# Reviewing mutations in a minibinder against RuvC

The starting design is a 64-residue minibinder with three helices, modelled against the crossover junction endodeoxyribonuclease RuvC from Chlorobiaceae. It sits mainly on a helical surface of the target.

Target sequence: MIVLGVDPGSLKTGYGVVQHHNGSFSVLAAGVIRLQAAWSHPERIGIICRELEQVIAEFQPERVALETAFLSHNVQAALKLGQVRGAVIGLVVRYALPIYEYAPREVKSAITGKGAATKEQVAFMVSRMLSLHTVPKPHDVTDALGIALCDILRGESRQSGVPPRTNSRRKSGTGGSWEQFVRQSPNVVVRS

Starting binder sequence: MFSEAQVEQIFLDSFREELGDRFPKYEAKLRKIVAEEVKPHAQFPPDEAISLVKHFVKFVVRFQ

In silico complex, binder last:
Amino acid sequence: MIVLGVDPGSLKTGYGVVQHHNGSFSVLAAGVIRLQAAWSHPERIGIICRELEQVIAEFQPERVALETAFLSHNVQAALKLGQVRGAVIGLVVRYALPIYEYAPREVKSAITGKGAATKEQVAFMVSRMLSLHTVPKPHDVTDALGIALCDILRGESRQSGVPPRTNSRRKSGTGGSWEQFVRQSPNVVVRS
Amino acid sequence: MFSEAQVEQIFLDSFREELGDRFPKYEAKLRKIVAEEVKPHAQFPPDEAISLVKHFVKFVVRFQ
Repeated sequence: MIVLGVDPGSLKTGYGVVQHHNGSFSVLAAGVIRLQAAWSHPERIGIICRELEQVIAEFQPERVALETAFLSHNVQAALKLGQVRGAVIGLVVRYALPIYEYAPREVKSAITGKGAATKEQVAFMVSRMLSLHTVPKPHDVTDALGIALCDILRGESRQSGVPPRTNSRRKSGTGGSWEQFVRQSPNVVVRS
Repeated sequence: MFSEAQVEQIFLDSFREELGDRFPKYEAKLRKIVAEEVKPHAQFPPDEAISLVKHFVKFVVRFQ
């Protein structure tokens, strides 16, 4: 499965192409589309779409994943970001590709197990899960990779297609003993 | 007091409980992961590091 993750932004748009094959995860491409502040908004949109179209043509993703828009205190910036997102969606639909949106908390939860994770924690976990030697910079890259990875992790659950059954019992793991041990260890806890 | 080796063994015992009969299939890989992950996760506060390592193990188990 090949997924394109996109992290839209007006000055930086991150993208990541993640492949999952037989339990192996790899990055086929990742980068940042850097835009100049001096360019008009339509010019920025045009560049984003052209660069993403080249990525789609080269890597032939089967799905595209986006992060949903989150409430911004800057209305003008929120509207312009919405236009960028709309243009990206329009491009993807024109290629007849499935598109899925994930809330920021969904992405963080899929990657770290916690919806309130920091960008540093997300970037670190993305690098571990994708077997990268270093944490990619800037965070726009790891954000886009995280979105793609989130789609793979959540998409497999959706693709199971089995209706919920009330008779199934799911237990949360109890790792309390090793968590307590880690807290008491000189290597993990400063105790002198 | 616990040595670094004792801490690693406690992680491995936790993974053995979680994986059950599948643990022997993954033991060598999990030993390598634990040895590699304890140190880098130390950059985070202990409670957060514990949570991240557990989540990473769940990911490895799911896709192995």

The binder's helix 3 makes most of the contacts. Its Leu52, Phe56, Phe59 and Phe63 cover a largely nonpolar strip that includes target Met125, Met129, Leu153 and Phe25, while His55 and Arg62 hydrogen-bond to the target backbone. Helix 2 and the following loop lie against target Phe124 and Arg128, and helix 1 touches target Trp178 and Phe181.

All structures and outcomes here come from computation, and none has been measured in an experiment. Each step mutates the incumbent, the best design so far, and is compared with it. Residues belong to the binder unless identified as the target's.

## Step 1: Glu37 to Lys, Phe63 to Met

This pair scores level with the starting design, which remains the incumbent. Lys37 in helix 2 cannot keep glutamate's salt bridge to target Arg128. Met63 in helix 3 still meets target Leu153 and Glu156, but loses His20 and Phe25 on the target's strands. The pose shifts, Arg62 loses its backbone hydrogen bond, and Val60 reaches target Phe181, which may offset the losses.

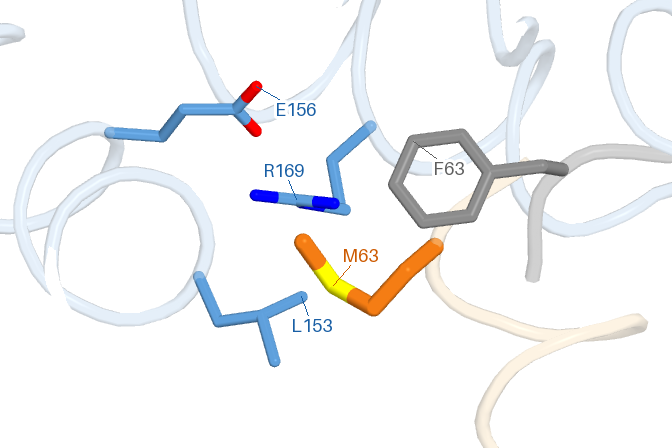
Phe63 to Met near target Leu153, Glu156 and Arg169, with the old side chain in gray, the new one in orange and target residues in blue. Throughout, dashed lines are the polar contacts of just the one model drawn; the text counts only contacts that most of the models share.

## Step 2: Leu12 to Phe, Lys54 to Tyr

These mutations are predicted to stabilize the complex, and both are carried forward. Position 12 in helix 1 has no steady target contact before or after, and Tyr54 in helix 3 gives up the lysine's contact with target Trp178. The pose shifts, but the contacts do not explain the gain.

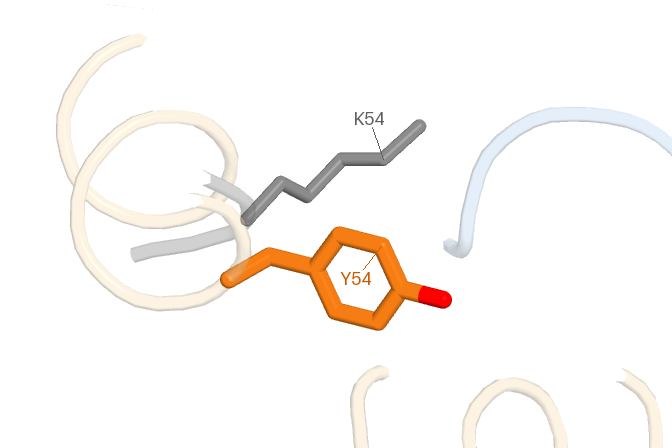
Lys54 to Tyr, with no target residue close enough to draw.

## Step 3: Glu37 to Tyr, Pro40 to Leu

The variant scores below the incumbent and is dropped. Tyr37 trades the salt bridge to target Arg128 for a glancing contact with target Val188. Leu40, also in helix 2, rests on target Phe124 as the proline did. In the shifted pose, Ile33 reaches target Phe124 and Arg128 while His41 leaves that phenylalanine. The salt bridge alone is an unlikely explanation, since step 1 loses it without a net penalty.

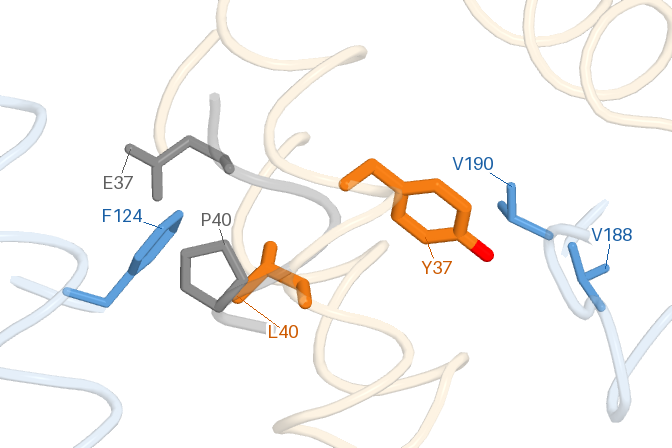
Pro40 to Leu and Glu37 to Tyr, with target Phe124, Val188 and Val190.

## Step 4: Phe15 to Tyr, Gln64 to Leu

A large predicted stabilization makes this variant the new incumbent. Neither position 15 in helix 1 nor position 64 at the C-terminus holds a steady target contact, before or after. The binder does settle differently: Glu37 and Pro40 pack against target Arg128, Leu52 moves from target Thr112 to Phe124, and Phe44 leaves target Glu120 and Gln121. The gain may come from this reseating, though neither mutation can be singled out as its cause.

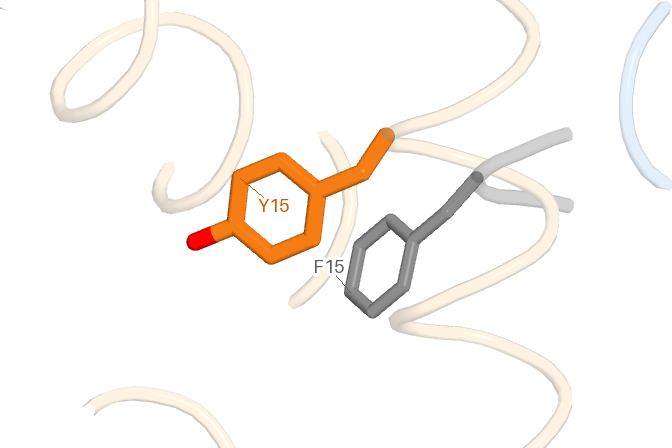
Phe15 to Tyr, with no target residue within drawing range.

## Step 5: Ile10 to Asp, Tyr54 to Phe, Lys58 to Ile, Arg62 to Tyr

Together these score far below the incumbent and are discarded. Position 10 in helix 1 is off the interface with either residue. In helix 3, Phe54 and Ile58 gain contact with target Phe181, while Tyr62 exchanges the hydrogen bond to target Leu153 for packing on target Val190. The pose shifts, undoing part of step 4's packing. New contacts with the target's C-terminal tail apparently do not make up for losses at the main site.

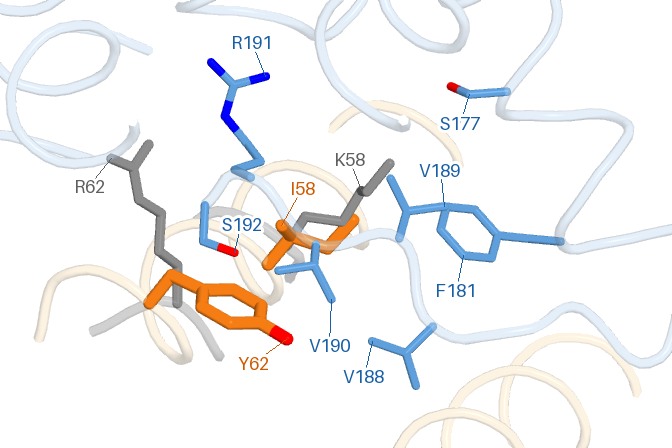
Arg62 to Tyr and Lys58 to Ile, with target residues including Phe181, Val188 and Val190.

## Step 6: Asp13 to Ile, Arg62 to Val

This pair is predicted to destabilize the complex strongly, so the incumbent stands. Position 13 in helix 1 has no steady target contact in either form. Val62 is short and cannot donate a side-chain hydrogen bond, and it loses the arginine's hold on target Leu153. The pose shifts and reverses step 4's gains at target Phe124 and Arg128, suggesting that Arg62 helps seat the binder.

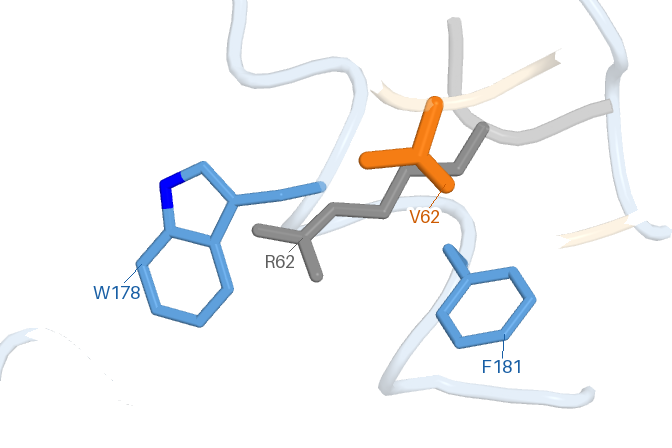
Arg62 to Val, with target Trp178 and Phe181.

## Step 7: Ser14 to Thr, Glu17 to Arg, His41 to Phe, Phe44 to Leu

The variant scores above the incumbent and replaces it. Positions 14 and 17 in helix 1 stay clear of the target. In helix 2, His41 touched only target Phe124, whereas Phe41 also covers target Met125 and Arg128. Leu44 in the loop keeps the contact with target Phe124, Glu48 adds packing on target Gln121, and Leu52 regains target Thr112. A nonpolar ring at 41 plausibly suits this patch better than histidine, although that mutation is not tested alone.

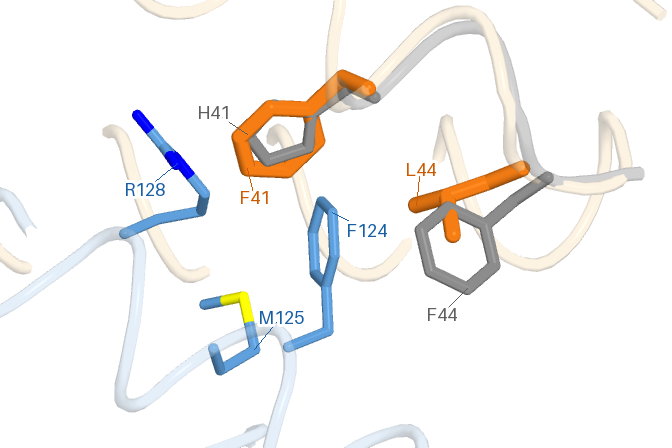
His41 to Phe and Phe44 to Leu, beside target Phe124, Met125 and Arg128.

## Step 8: Phe41 to Ile, Glu48 to Met, Phe56 to Leu, Phe63 to Tyr

This set falls far below the incumbent and is rejected. The model cannot place the binder reliably, so only the old contacts offer clues. The mutations remove aromatic rings from both sides of target Arg128, take away Glu48's hydrogen bond to target Gln121, and add a hydroxyl to the ring that lay against target Phe25. Any of these could contribute.

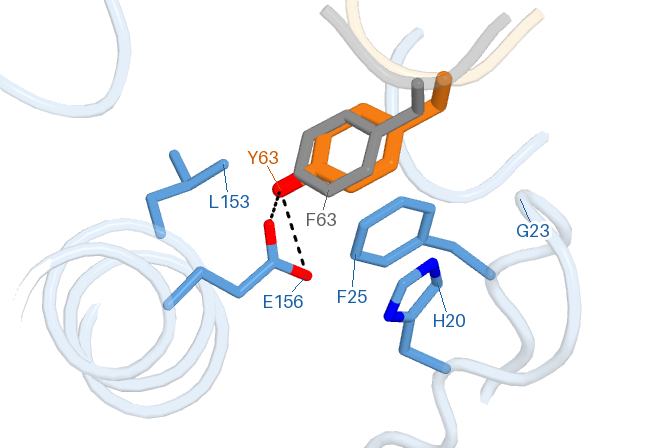
Phe63 to Tyr, with target His20, Gly23, Phe25, Leu153 and Glu156.

## Step 9: Phe41 to Ala, Phe59 to Met

The prediction is a large destabilization, and the incumbent is kept. No reliable placement emerges. Alanine is too small to cover target Phe124, Met125 and Arg128 as Phe41 did, and a flexible methionine replaces the ring lying among target Phe25, Met129 and Leu153. Weakening both patches at once probably leaves too little to fix the binder's position.

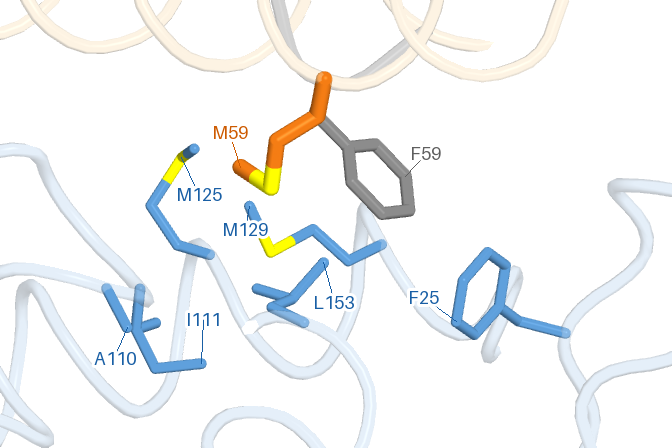
Phe59 to Met, overlaid on the earlier pose, with target residues including Phe25, Met129 and Leu153.

## Step 10: Leu52 to Lys, Arg62 to Thr

These mutations score far below the incumbent and are not retained. Again the binder's position is uncertain. Lysine brings a charge to where Leu52 packed against target Thr112, Phe124 and Met125, which is likely to be costly. Threonine is probably too short to reach the backbone of target Leu153.

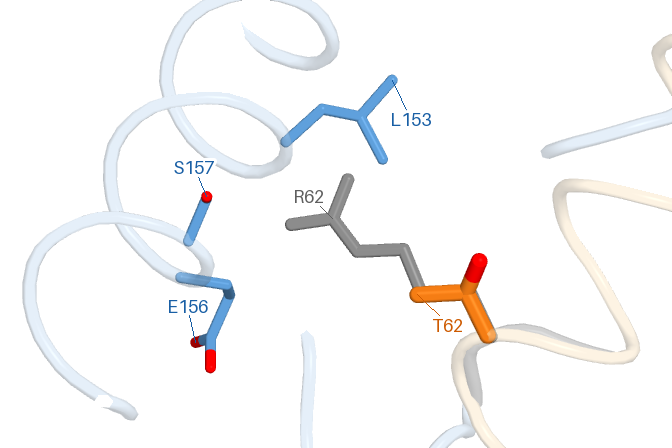
Arg62 to Thr, overlaid on the earlier pose, with target Leu153, Glu156 and Ser157.

## Step 11: Glu8 to Asp, Arg17 to Glu

Predicted stability is essentially unchanged, and the incumbent stays. Both positions lie in helix 1 without steady target contact, though Glu48 loses its packing on target Gln121. Since glutamate returns at 17 with no evident cost, Arg17 probably contributes little to step 7's gain.

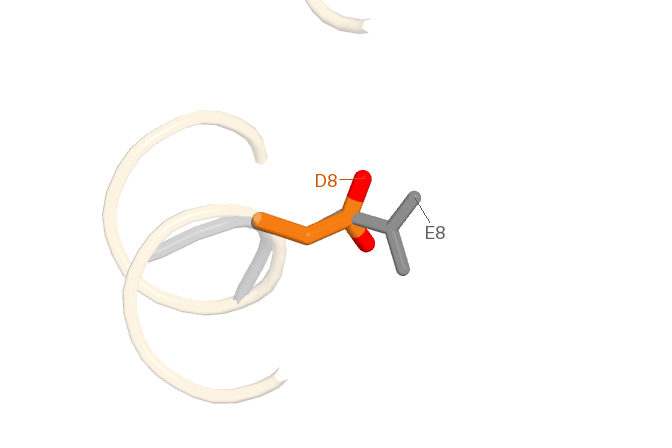
Glu8 to Asp, with no target residue near enough to show.

## Step 12: Pro40 to Gln, Phe59 to Leu

The pair is predicted to destabilize the complex and is set aside. Gln40 keeps the proline's contacts with target Phe124 and Arg128. Leu59 still meets target Met129 and Leu153 but no longer reaches target Phe25. Nearby, Phe56 slips from target Met129 to Met125, and His55 leaves that residue while gaining a hydrogen bond to the backbone of target Gly113. The lost aromatic pairing at 59 is a plausible cause.

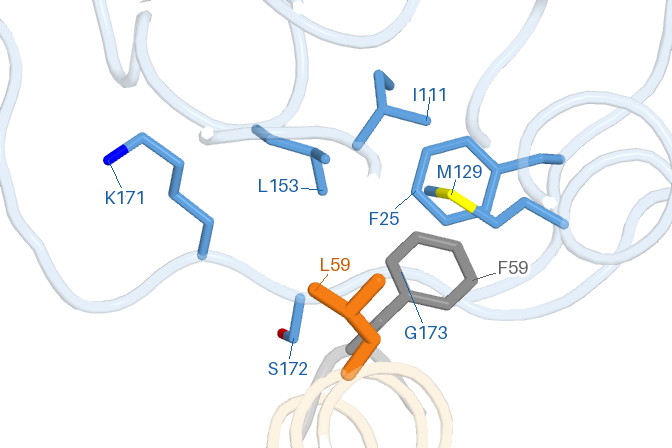
Phe59 to Leu, with target residues including Phe25, Ile111, Met129 and Leu153.

## Step 13: Leu44 to Phe, Phe59 to Trp, Arg62 to Met, Phe63 to Leu

This combination scores far below the incumbent, which is retained. Phe44 and Trp59 keep their predecessors' target partners. Met62, however, only grazes target Leu153 and forms no hydrogen bond, and Leu63 holds only target Phe25. The pose shifts, with Glu48 and Leu52 losing the packing gained in step 7. The end of helix 3 appears more loosely held, and the bulkier tryptophan may also fit less well.

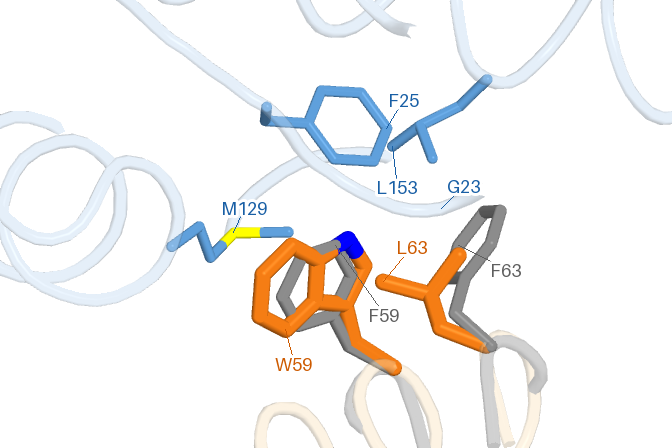
Phe59 to Trp and Phe63 to Leu, with target Gly23, Phe25, Met129 and Leu153.

## Step 14: Thr14 to Ser, Glu37 to Asn, Gln43 to Gly, Val53 to Ile

The result is about even with the incumbent, so nothing is carried forward. Positions 14, 43 and 53, one in each helix, have no steady target contact before or after. Asn37 replaces the salt bridge and packing at target Arg128 with a hydrogen bond, suggesting that a neutral polar partner can serve there.

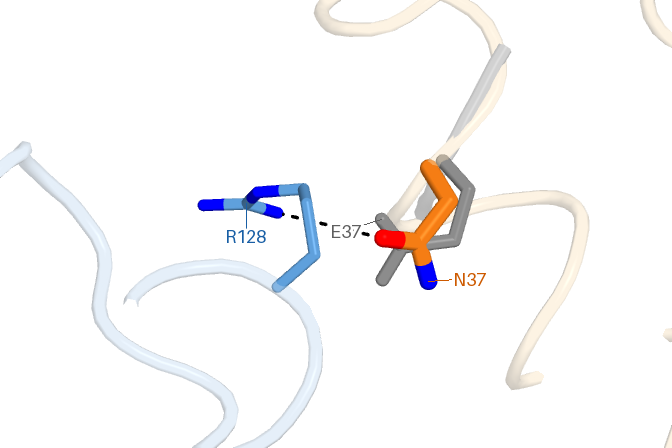
Glu37 to Asn, beside target Arg128.

## Step 15: Glu36 to Gln, Glu48 to Met, Phe59 to Gly, Arg62 to Gln

A strong predicted destabilization rules this set out. Position 36 in helix 2 skims target Arg128 either way, and Met48 touches target Gln121 without glutamate's hydrogen bond. Gln62 preserves the bond to the backbone of target Leu153. Gly59 loses all of the phenylalanine's contacts, and His55 loses its bonds to the backbone of target Ala110 and Ile111. Emptying position 59, with a residue that also favors helices poorly, is the likeliest cause.

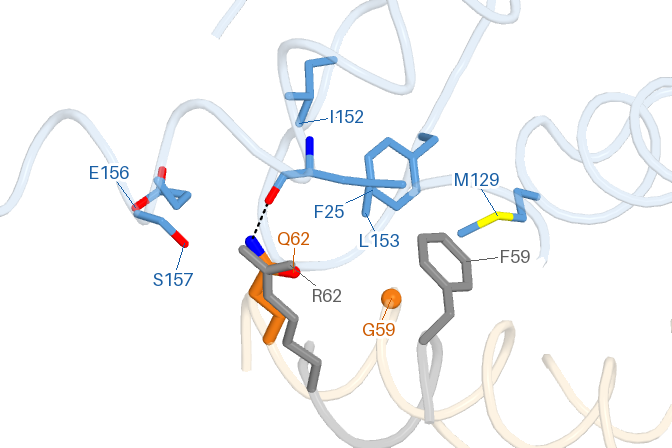
Arg62 to Gln and Phe59 to Gly, with target residues including Phe25, Met129, Leu153 and Glu156.

## Step 16: Glu37 to Gly, Phe56 to Val

This variant scores far below the incumbent and is dropped. The binder takes a different pose altogether, with Val56 against target Gly82 and Gly37 brushing target His41, Ile45 and Gln83. Both original side chains engaged target Arg128, and Phe56 also covered target Met129. Because other mutations at 37 are tolerated, the lost ring is the stronger suspect, though glycine could also weaken helix 2.

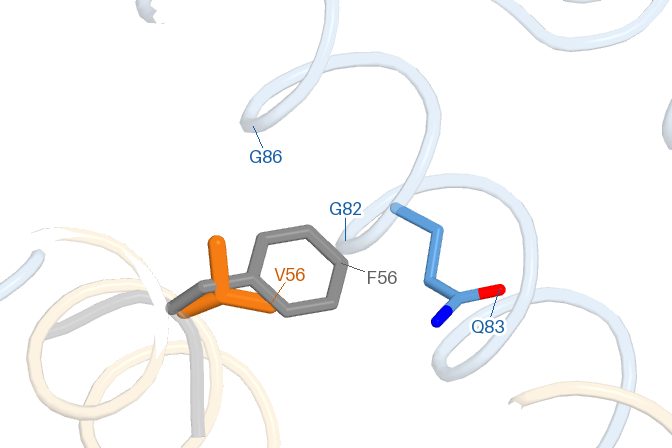
Phe56 to Val, with target Gly82, Gln83 and Gly86.

## Step 17: Leu52 to Val, Arg62 to Met

These mutations are predicted to destabilize the complex markedly, leaving the incumbent in place. The shorter Val52 keeps target Phe124 and Met125 but loses Thr112. Met62 again makes only a glancing contact with target Leu153. Packing changes around them too: Phe41 leaves target Met125, and Phe56 moves onto it from target Met129. Helix 3 seems to lose support at both positions.

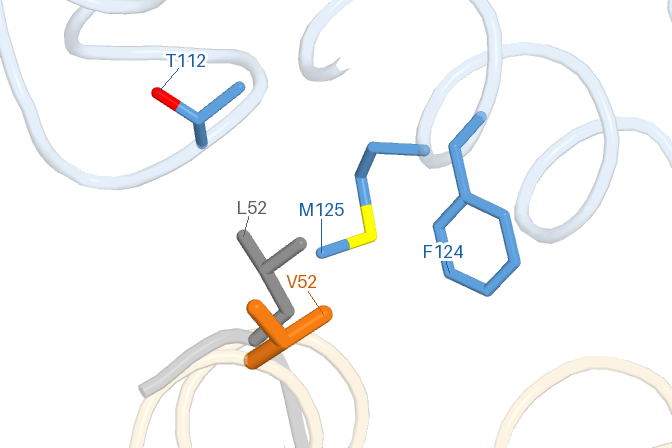
Leu52 to Val, with target Thr112, Phe124 and Met125.

## The final design

The best design is the one from step 7. It scores far above the start and has a confidently predicted interface. It carries Leu12 to Phe, Ser14 to Thr, Phe15 to Tyr, Glu17 to Arg, His41 to Phe, Phe44 to Leu, Lys54 to Tyr and Gln64 to Leu.

Final binder sequence: MFSEAQVEQIFFDTYRRELGDRFPKYEAKLRKIVAEEVKPFAQLPPDEAISLVYHFVKFVVRFL

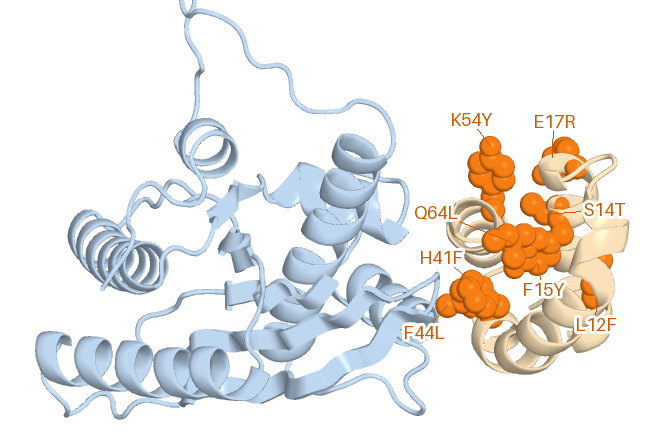
The final complex, with the target in pale blue, the binder in pale orange and side chains that differ from the start as orange spheres.

## What the predictions favor against RuvC

The predictions favor a run of nonpolar side chains along helix 3: leucine at 52 against target Thr112, Phe124 and Met125, phenylalanine at 56 over target Arg128 and Met129, and phenylalanine at 59 among target Phe25, Met129 and Leu153. Every variant that changes one of these scores lower, though always with other mutations present. Phe63 extends the run to the target's strands and appears to tolerate methionine. Alongside it, Pro40, Phe41 and Leu44 cover target Phe124.

Polar groups complete the modelled interface. His55, never mutated here, bonds to the backbone of target Ala110 and Ile111, and Glu48 bonds to target Gln121. Arginine is favored at 62, where it both packs on and bonds to target Leu153. Every variant replacing it scores far lower, even the one that keeps the hydrogen bond. Position 37 is more forgiving, with either glutamate or asparagine engaging target Arg128.

The results argue against shrinking the central phenylalanines, putting a charge at 52, or trading contacts at the main site for the target's C-terminal tail. Positions off the interface remain worth exploring, since the largest predicted gain comes from mutations that make no steady target contact themselves.